# Side-chain replacements in a minibinder against homeobox protein HD-7

The starting design is a 66-residue, three-helix minibinder that lies against homeobox protein HD-7 of Encephalitozoon cuniculi, mainly through its first two helices.

Starting design: SKTPAEIKSTLAAALSIMRIYKRYGMTQEIIQMGILIGRFMKRERASPDIIRDTTEKVVDILAAPN

Target: MEVQAVLGMILLFHPERCSKKPGEKVRKSEFQKEVLKKVYQATPYPTWENKIDIGILISLSPRAVDIWFQNKRHINKGKNQGVDEAVESRTIDLQTIMSIVESTLRY

The predicted pose of the binder on its target:
Amino acid sequence: MEVQAVLGMILLFHPERCSKKPGEKVRKSEFQKEVLKKVYQATPYPTWENKIDIGILISLSPRAVDIWFQNKRHINKGKNQGVDEAVESRTIDLQTIMSIVESTLRY
Amino acid sequence: SKTPAEIKSTLAAALSIMRIYKRYGMTQEIIQMGILIGRFMKRERASPDIIRDTTEKVVDILAAPN
């Protein structure tokens, strides 16, 4: 049985198992922005698979992630040819994305 | 393709994040992490032993008191 099937069954039948911890909050929009900024520092051109993984981790669609990166690249070039010279096809893997997410959650 | 050690290391990071999401009550992110773990194990063709061990750890995280 796949992990996601097990999670689905548990949460459908026992939603209370995912209760909030009292007295702690994460501002979701700030969390999302910080993760995206840190990923951008690693690469301005995440692959589609990267965008799916990022979106899953921070609760955004892959299209929303893609648009965020398109807009960010435009802002950086909107000052008249902010050139990403030597930004090669830097690839990042899931472990790098997870390290960014974890560090963002901890400070 | 990743080695079994690299697969286990990535899964350990995912489980660590899942515990943090649970601590903060980030229910949607917990569910999505389960999806990501499943996607990753399928993509990397994780062994049945790794799948079973990971599934048991996810169940343990969800069952633990907050």
């Amino acid at each position: 049985m796949e992990v996601q099937a097990v999670l689905g069954m548990i949460l459908l039948f026992h939603p209370e198992r995912c209760s909030k911890k009292p007295g702690e909050k994460v501002r979701k929009s700030e969390f999302q922005k910080e993760v995206l900024k840190k990923v951008y520092q690693a690469t301005p051109y995440p692959t589609w698979e990267n965008k799916i993984d990022i979106g899953i981790l921070i609760s955004l669609s892959p299209r929303a992630v893609d648009i965020w990166f398109q807009n960010k690249r435009h802002i950086n070039k909107g000052k008249n040819q902010g050139v990403d010279e030597a930004v090669e096809s830097r690839t990042i893997d899931l472990q790098t994305i997870m390290s960014i997410v974890e560090s963002t959650l901890r400070y | 393709s990743k080695t079994p050690a690299e697969i286990k290391s990535t899964l350990a990071a995912a489980l660590s994040i899942m515990r943090i999401y649970k601590r903060y009550g980030m229910t949607q992110e917990i569910i999505q992490m389960g999806i990501l773990i499943g996607r990753f194990m399928k993509r990397e063709r994780a062994s049945p032993d790794i799948i079973r061990d990971t599934t048991e750890k996810v169940v343990d995280i969800l069952a633990a008191p907050n």

Binder helix 1 follows the target helix running from Leu94 to Leu105. Helix 2 sets Leu36 against target Ile56 and Leu57, and pairs Arg39 and Arg43 with target Glu49 and Asp53. Helices 2 and 3 also meet the target's N-terminal stretch. All structures and changes in binding described here are computational predictions, not experimental observations.

Each trial alters the working design, the best binder so far, and is compared with it.

## Trial 1: Ile17→Leu and Tyr24→Lys

Together, Ile17→Leu and Tyr24→Lys are predicted to be beneficial, and both are kept. Leu17 covers the same target residues as the isoleucine: Met98, Val101 and Glu102. Position 24 leaves target Glu24 and Val26 to lie against target Leu105 and hydrogen-bond to its backbone, while binder Ser16 loses its bond to target Glu102. Either replacement could account for the gain.

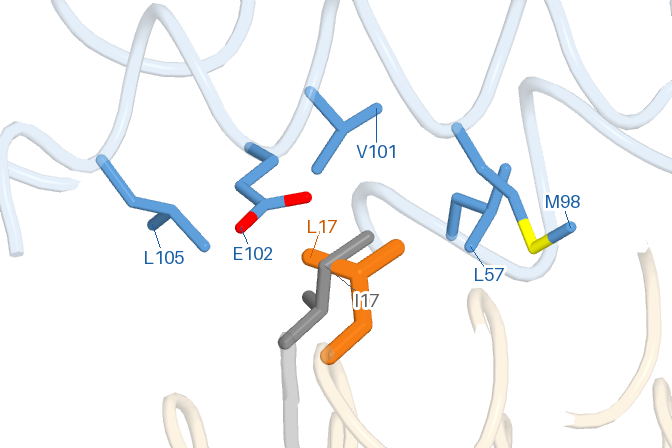
Ile17→Leu, with the old side chain gray, the new one orange, and target residues including Met98, Val101 and Glu102 blue. Here and below, any dashes link polar atoms that lie close in one sampled model; a bond that most other predictions lack is treated as absent in the text.

## Trial 2: Leu17→Ser and Gln28→Ser

With Leu17→Ser and Gln28→Ser, the design is far less likely to bind, by the model, and the pair is dropped. No reliable pose emerges. Serine is probably too small and polar to replace leucine against target Met98 and Val101, and may be too short to keep Gln28's hydrogen bond to target Lys28.

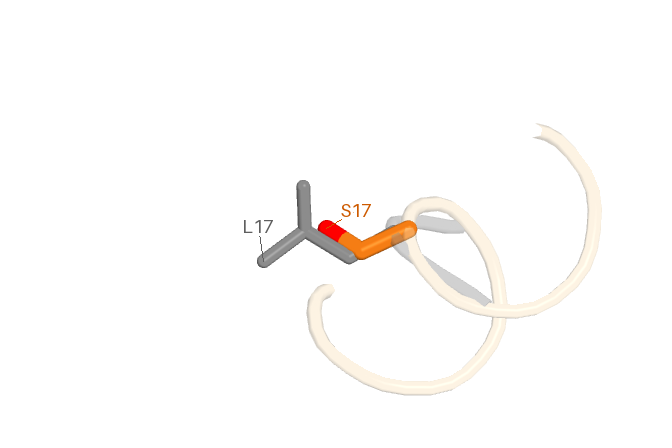
Leu17→Ser, with the old binder laid onto the new pose and no target residue near enough to draw.

## Trial 3: Ala13→Ile, Lys24→Leu and Leu36→Phe

The combination of Ala13→Ile, Lys24→Leu and Leu36→Phe is predicted to be strongly deleterious and is discarded. The binder can no longer be placed with confidence. Leu36 normally sits among target Asp53, Ile56, Leu57 and Leu94, where a ring may not fit. Ile13 could also crowd target Met98, and a leucine side chain cannot make Lys24's hydrogen bond.

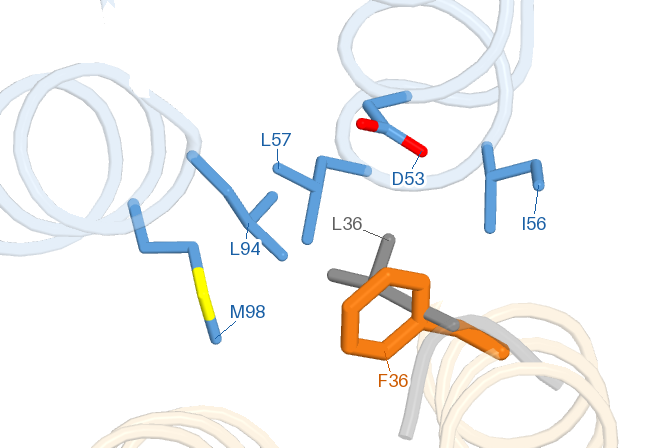
Leu36→Phe among target Asp53, Ile56, Leu57, Leu94 and Met98.

## Trial 4: Ala63→Leu

Ala63→Leu probably leaves the design less likely to bind, by the model, so alanine stays. The leucine reaches target His14, where alanine has no lasting contact, but the pose shifts and binder Glu29 loses its salt bridge to target Lys28. That loss may outweigh the new contacts, including those made by binder residues 21 to 23.

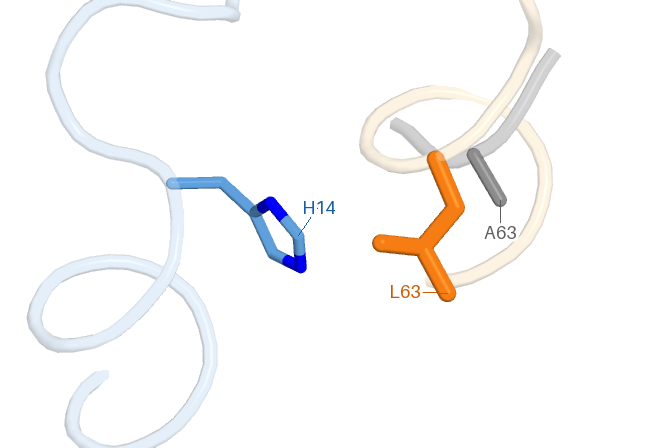
Ala63→Leu beside target His14, with the old binder laid onto the new pose.

## Trial 5: Thr10→Tyr, Leu17→Phe and Ile31→Leu

A design with Thr10→Tyr, Leu17→Phe and Ile31→Leu is much less likely to bind, by the model, and is set aside. There is no trustworthy pose to inspect. Thr10 and Leu17 ordinarily rest on the target helix bearing Leu94 and Met98, so two aromatic rings might force the helices apart. An effect at position 31, previously against target Leu11, cannot be excluded.

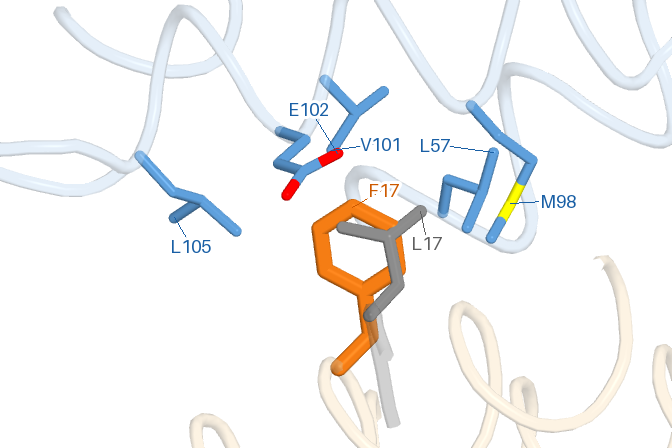
Leu17→Phe with target Leu57, Met98, Val101, Glu102 and Leu105.

## Trial 6: Lys24→Ala

Lys24→Ala is predicted to be neutral, and the working design keeps lysine. Alanine gives up both the packing and the hydrogen bond at target Leu105, while binder Gln32 gains a bond to target Ser59. The lysine thus looks dispensable, which suggests that trial 1 owes more to Leu17 or to the removal of tyrosine.

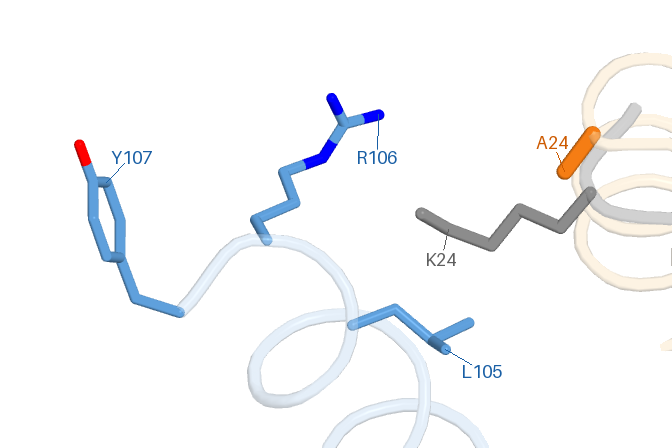
Lys24→Ala near target Leu105, Arg106 and Tyr107.

## Trial 7: Ile61→Trp

Ile61→Trp makes the design more likely to bind, by the model, and is carried forward. Neither side chain at this helix 3 position holds a contact with the target, so direct interactions do not explain the result. Binder Tyr21 now meets target Val101 and binder Gln32 bonds to target Ser59, perhaps through a small adjustment of the bundle.

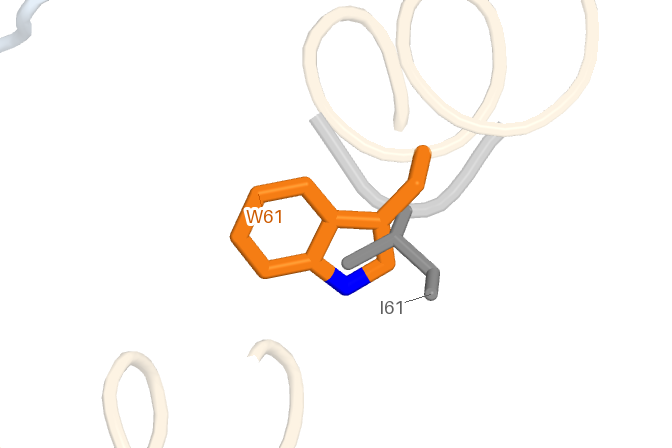
Ile61→Trp, with no target residue close enough to draw.

## Trial 8: Gln32→Asn and Gly34→Val

Pairing Gln32→Asn with Gly34→Val is predicted to be beneficial, and both join the working design. The shorter amide keeps its contacts with target Ile56 and Ser59 and adds a hydrogen bond to the Ile56 backbone. Valine rests on target Met9, whereas glycine only grazes that stretch. Either the extra bond or the added nonpolar surface could help, and the pose also moves.

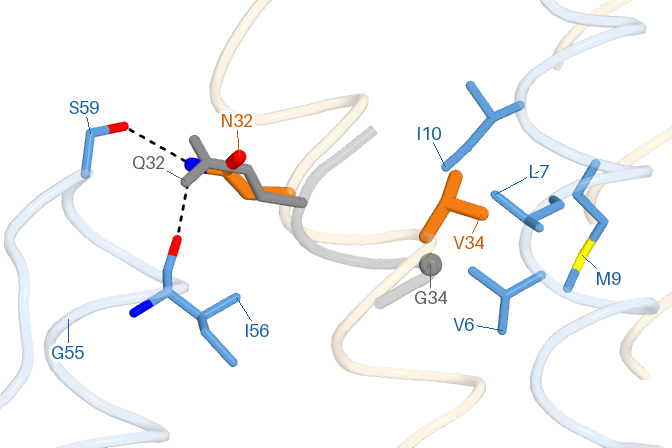
Gln32→Asn and Gly34→Val with target residues including Met9, Ile10, Ile56 and Ser59.

## Trial 9: Ile30→Ala

Ile30→Ala is predicted to be slightly beneficial and is retained. The pose shifts, and binder positions 27, 30 and 31 all release target Phe13. Meanwhile, binder Tyr21 gains target Phe31 and binder Leu62 regains target Ile10. Trimming the side chain may let the binder settle a little better.

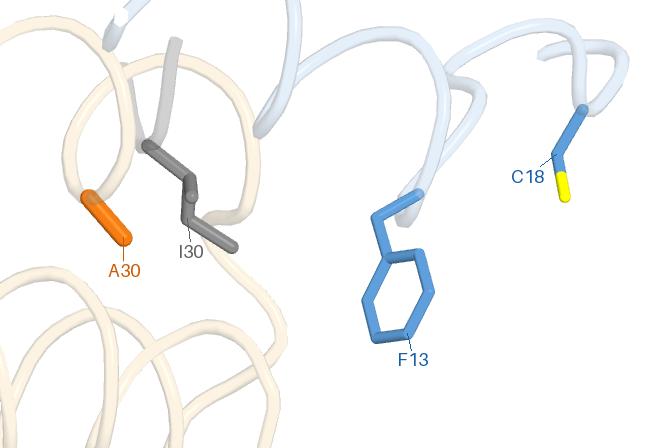
Ile30→Ala with target Phe13 and Cys18.

## Trial 10: Thr10→Trp and Thr27→Arg

After Thr10→Trp and Thr27→Arg, the design is less likely to bind, by the model, and neither is kept. Tryptophan spreads over target Leu94, Gln95 and Met98, but the hydrogen bonds from binder positions 9 and 10 to Gln95 disappear, as does binder Lys2's salt bridge to target Asp93. Position 27 moves from target Glu16 to target His14 and Arg17, bringing two positive charges together. Lost polar contacts and repulsion are both plausible costs.

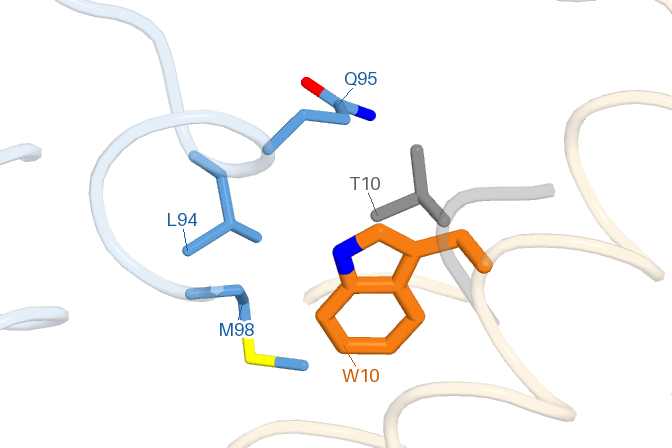
Thr10→Trp against target Leu94, Gln95 and Met98.

## Trial 11: Val34→Leu, Gly38→Trp and Ala63→Asn

Taken together, Val34→Leu, Gly38→Trp and Ala63→Asn are predicted to be neutral and are not adopted. Leu34 adds target Leu7 to the existing contact with target Ile10, and Trp38 leans on target Val3, while position 63 loses a backbone hydrogen bond to target His14. More packing on the target's N-terminal stretch seems to buy little, unless that loss masks it.

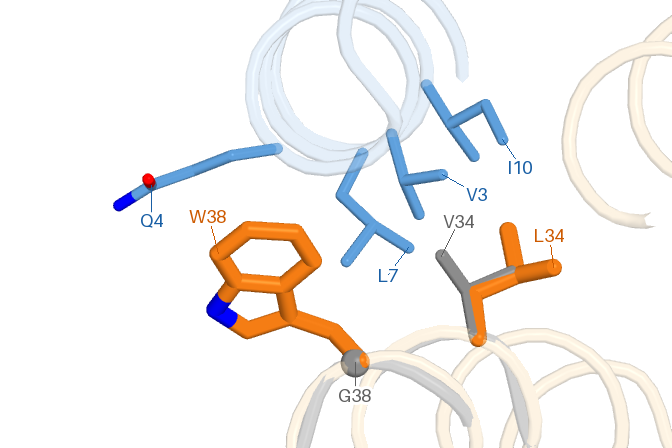
Val34→Leu and Gly38→Trp with target Val3, Gln4, Leu7 and Ile10.

## Trial 12: Ala13→Ser, Ile20→Leu and Ile31→Gly

With Ala13→Ser, Ile20→Leu and Ile31→Gly, the design is slightly more likely to bind, by the model, and all three go forward. Serine adds a hydrogen bond to target Gln95 for little extra bulk. Leu20 stays on target Leu105 and trades target Glu102 for Arg106, a residue whose positive charge now lies near binder Arg23. Ile31 only brushes the target by this stage, so its removal probably costs little contact.

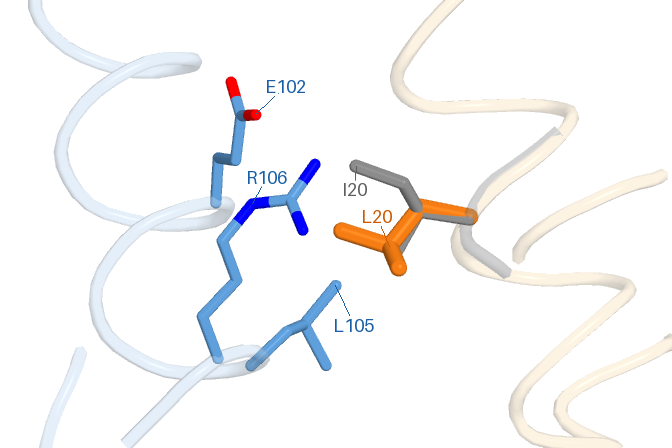
Ile20→Leu beside target Glu102, Leu105 and Arg106.

## Trial 13: Arg23→Glu, Gln28→Glu and Asp60→Glu

Arg23→Glu, Gln28→Glu and Asp60→Glu leave the design about as likely to bind, by the model, so the working design stands. Glu23 removes the like-charge pairing with target Arg106, Glu28 forms a salt bridge with target Lys28, and position 60 stays clear of the target. These apparently favorable changes may be too exposed to water to matter much.

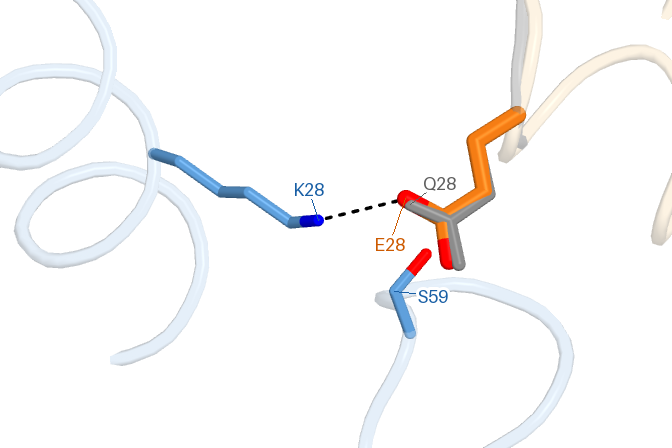
Gln28→Glu near target Lys28 and Ser59, with the old binder laid onto the new pose.

## Trial 14: Leu17→Ser and Tyr21→Phe

Leu17→Ser with Tyr21→Phe is predicted to be deleterious and is not kept. In a shifted pose, serine hardly reaches target Met98 and Val101. Phenylalanine preserves the ring's packing but lacks the hydroxyl that bonds to the backbone of target Leu57. Both trials containing Ser17 fare worse, which points toward the lost leucine, though neither isolates it.

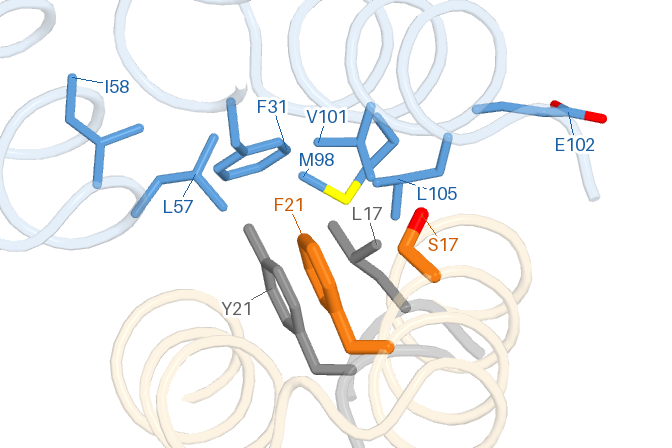
Tyr21→Phe and Leu17→Ser with target residues including Phe31, Leu57, Met98 and Val101.

## Trial 15: Ser9→Asp

Ser9→Asp is predicted to be neutral, and serine remains. Aspartate loses the hydrogen bond to target Gln95, but binder Thr10 gains a backbone bond to the same residue, which may compensate.

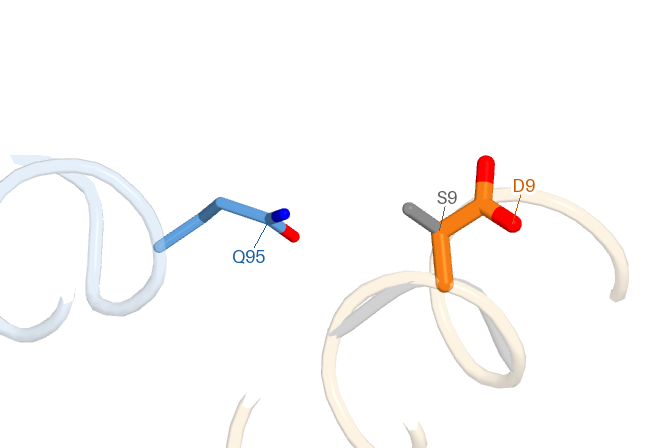
Ser9→Asp beside target Gln95, with the old binder laid onto the new pose.

## The final design and what the target wants

The best design overall comes from trial 12 and is far more likely to bind than the start, by the model, with a confidently predicted interface. It carries Ala13→Ser, Ile17→Leu, Ile20→Leu, Tyr24→Lys, Ile30→Ala, Ile31→Gly, Gln32→Asn, Gly34→Val and Ile61→Trp.

Final design: SKTPAEIKSTLASALSLMRLYKRKGMTQEAGNMVILIGRFMKRERASPDIIRDTTEKVVDWLAAPN

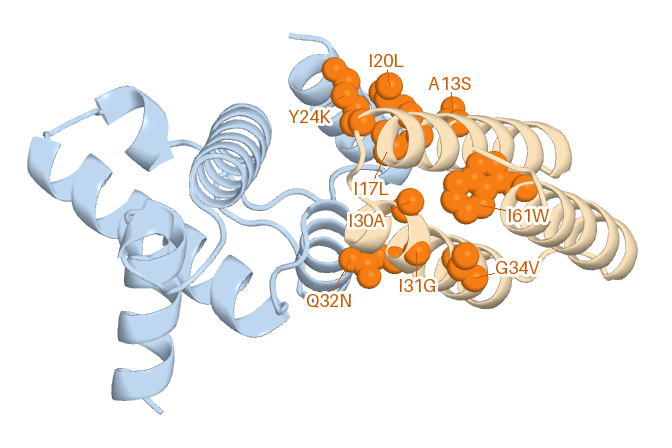
The whole final complex, with the target pale blue, the binder pale orange and side chains that differ from the start as orange spheres.

On binder helix 1, the predictions favor medium aliphatic side chains: Leu17 against target Met98 and Val101, and Leu20 against target Leu105. Tyr21 supplies both a ring for target Phe31 and a hydroxyl for the backbone of target Leu57. Small polar residues at binder positions 10 and 13 suit target Gln95.

On helix 2, the favored design places Leu36 among target Ile56, Leu57 and Leu94, and the short amide of Asn32 at target Ile56 and Ser59. Complementary charges flank them, with binder Glu29 facing target Lys28 and binder Arg39 and Arg43 facing target Glu49 and Asp53, although no trial replaces these three. Tryptophan is favored at binder position 61, apparently indirectly, while positions 9 and 24 tolerate losing their hydrogen bonds.

The predictions argue against serine at binder position 17, aromatic bulk at 10, 17 or 36, and a positive charge beside target Arg17, though each warning rests on combined replacements. Overall, they favor a close-fitting nonpolar center bordered by short hydrogen-bonding side chains and matched charges.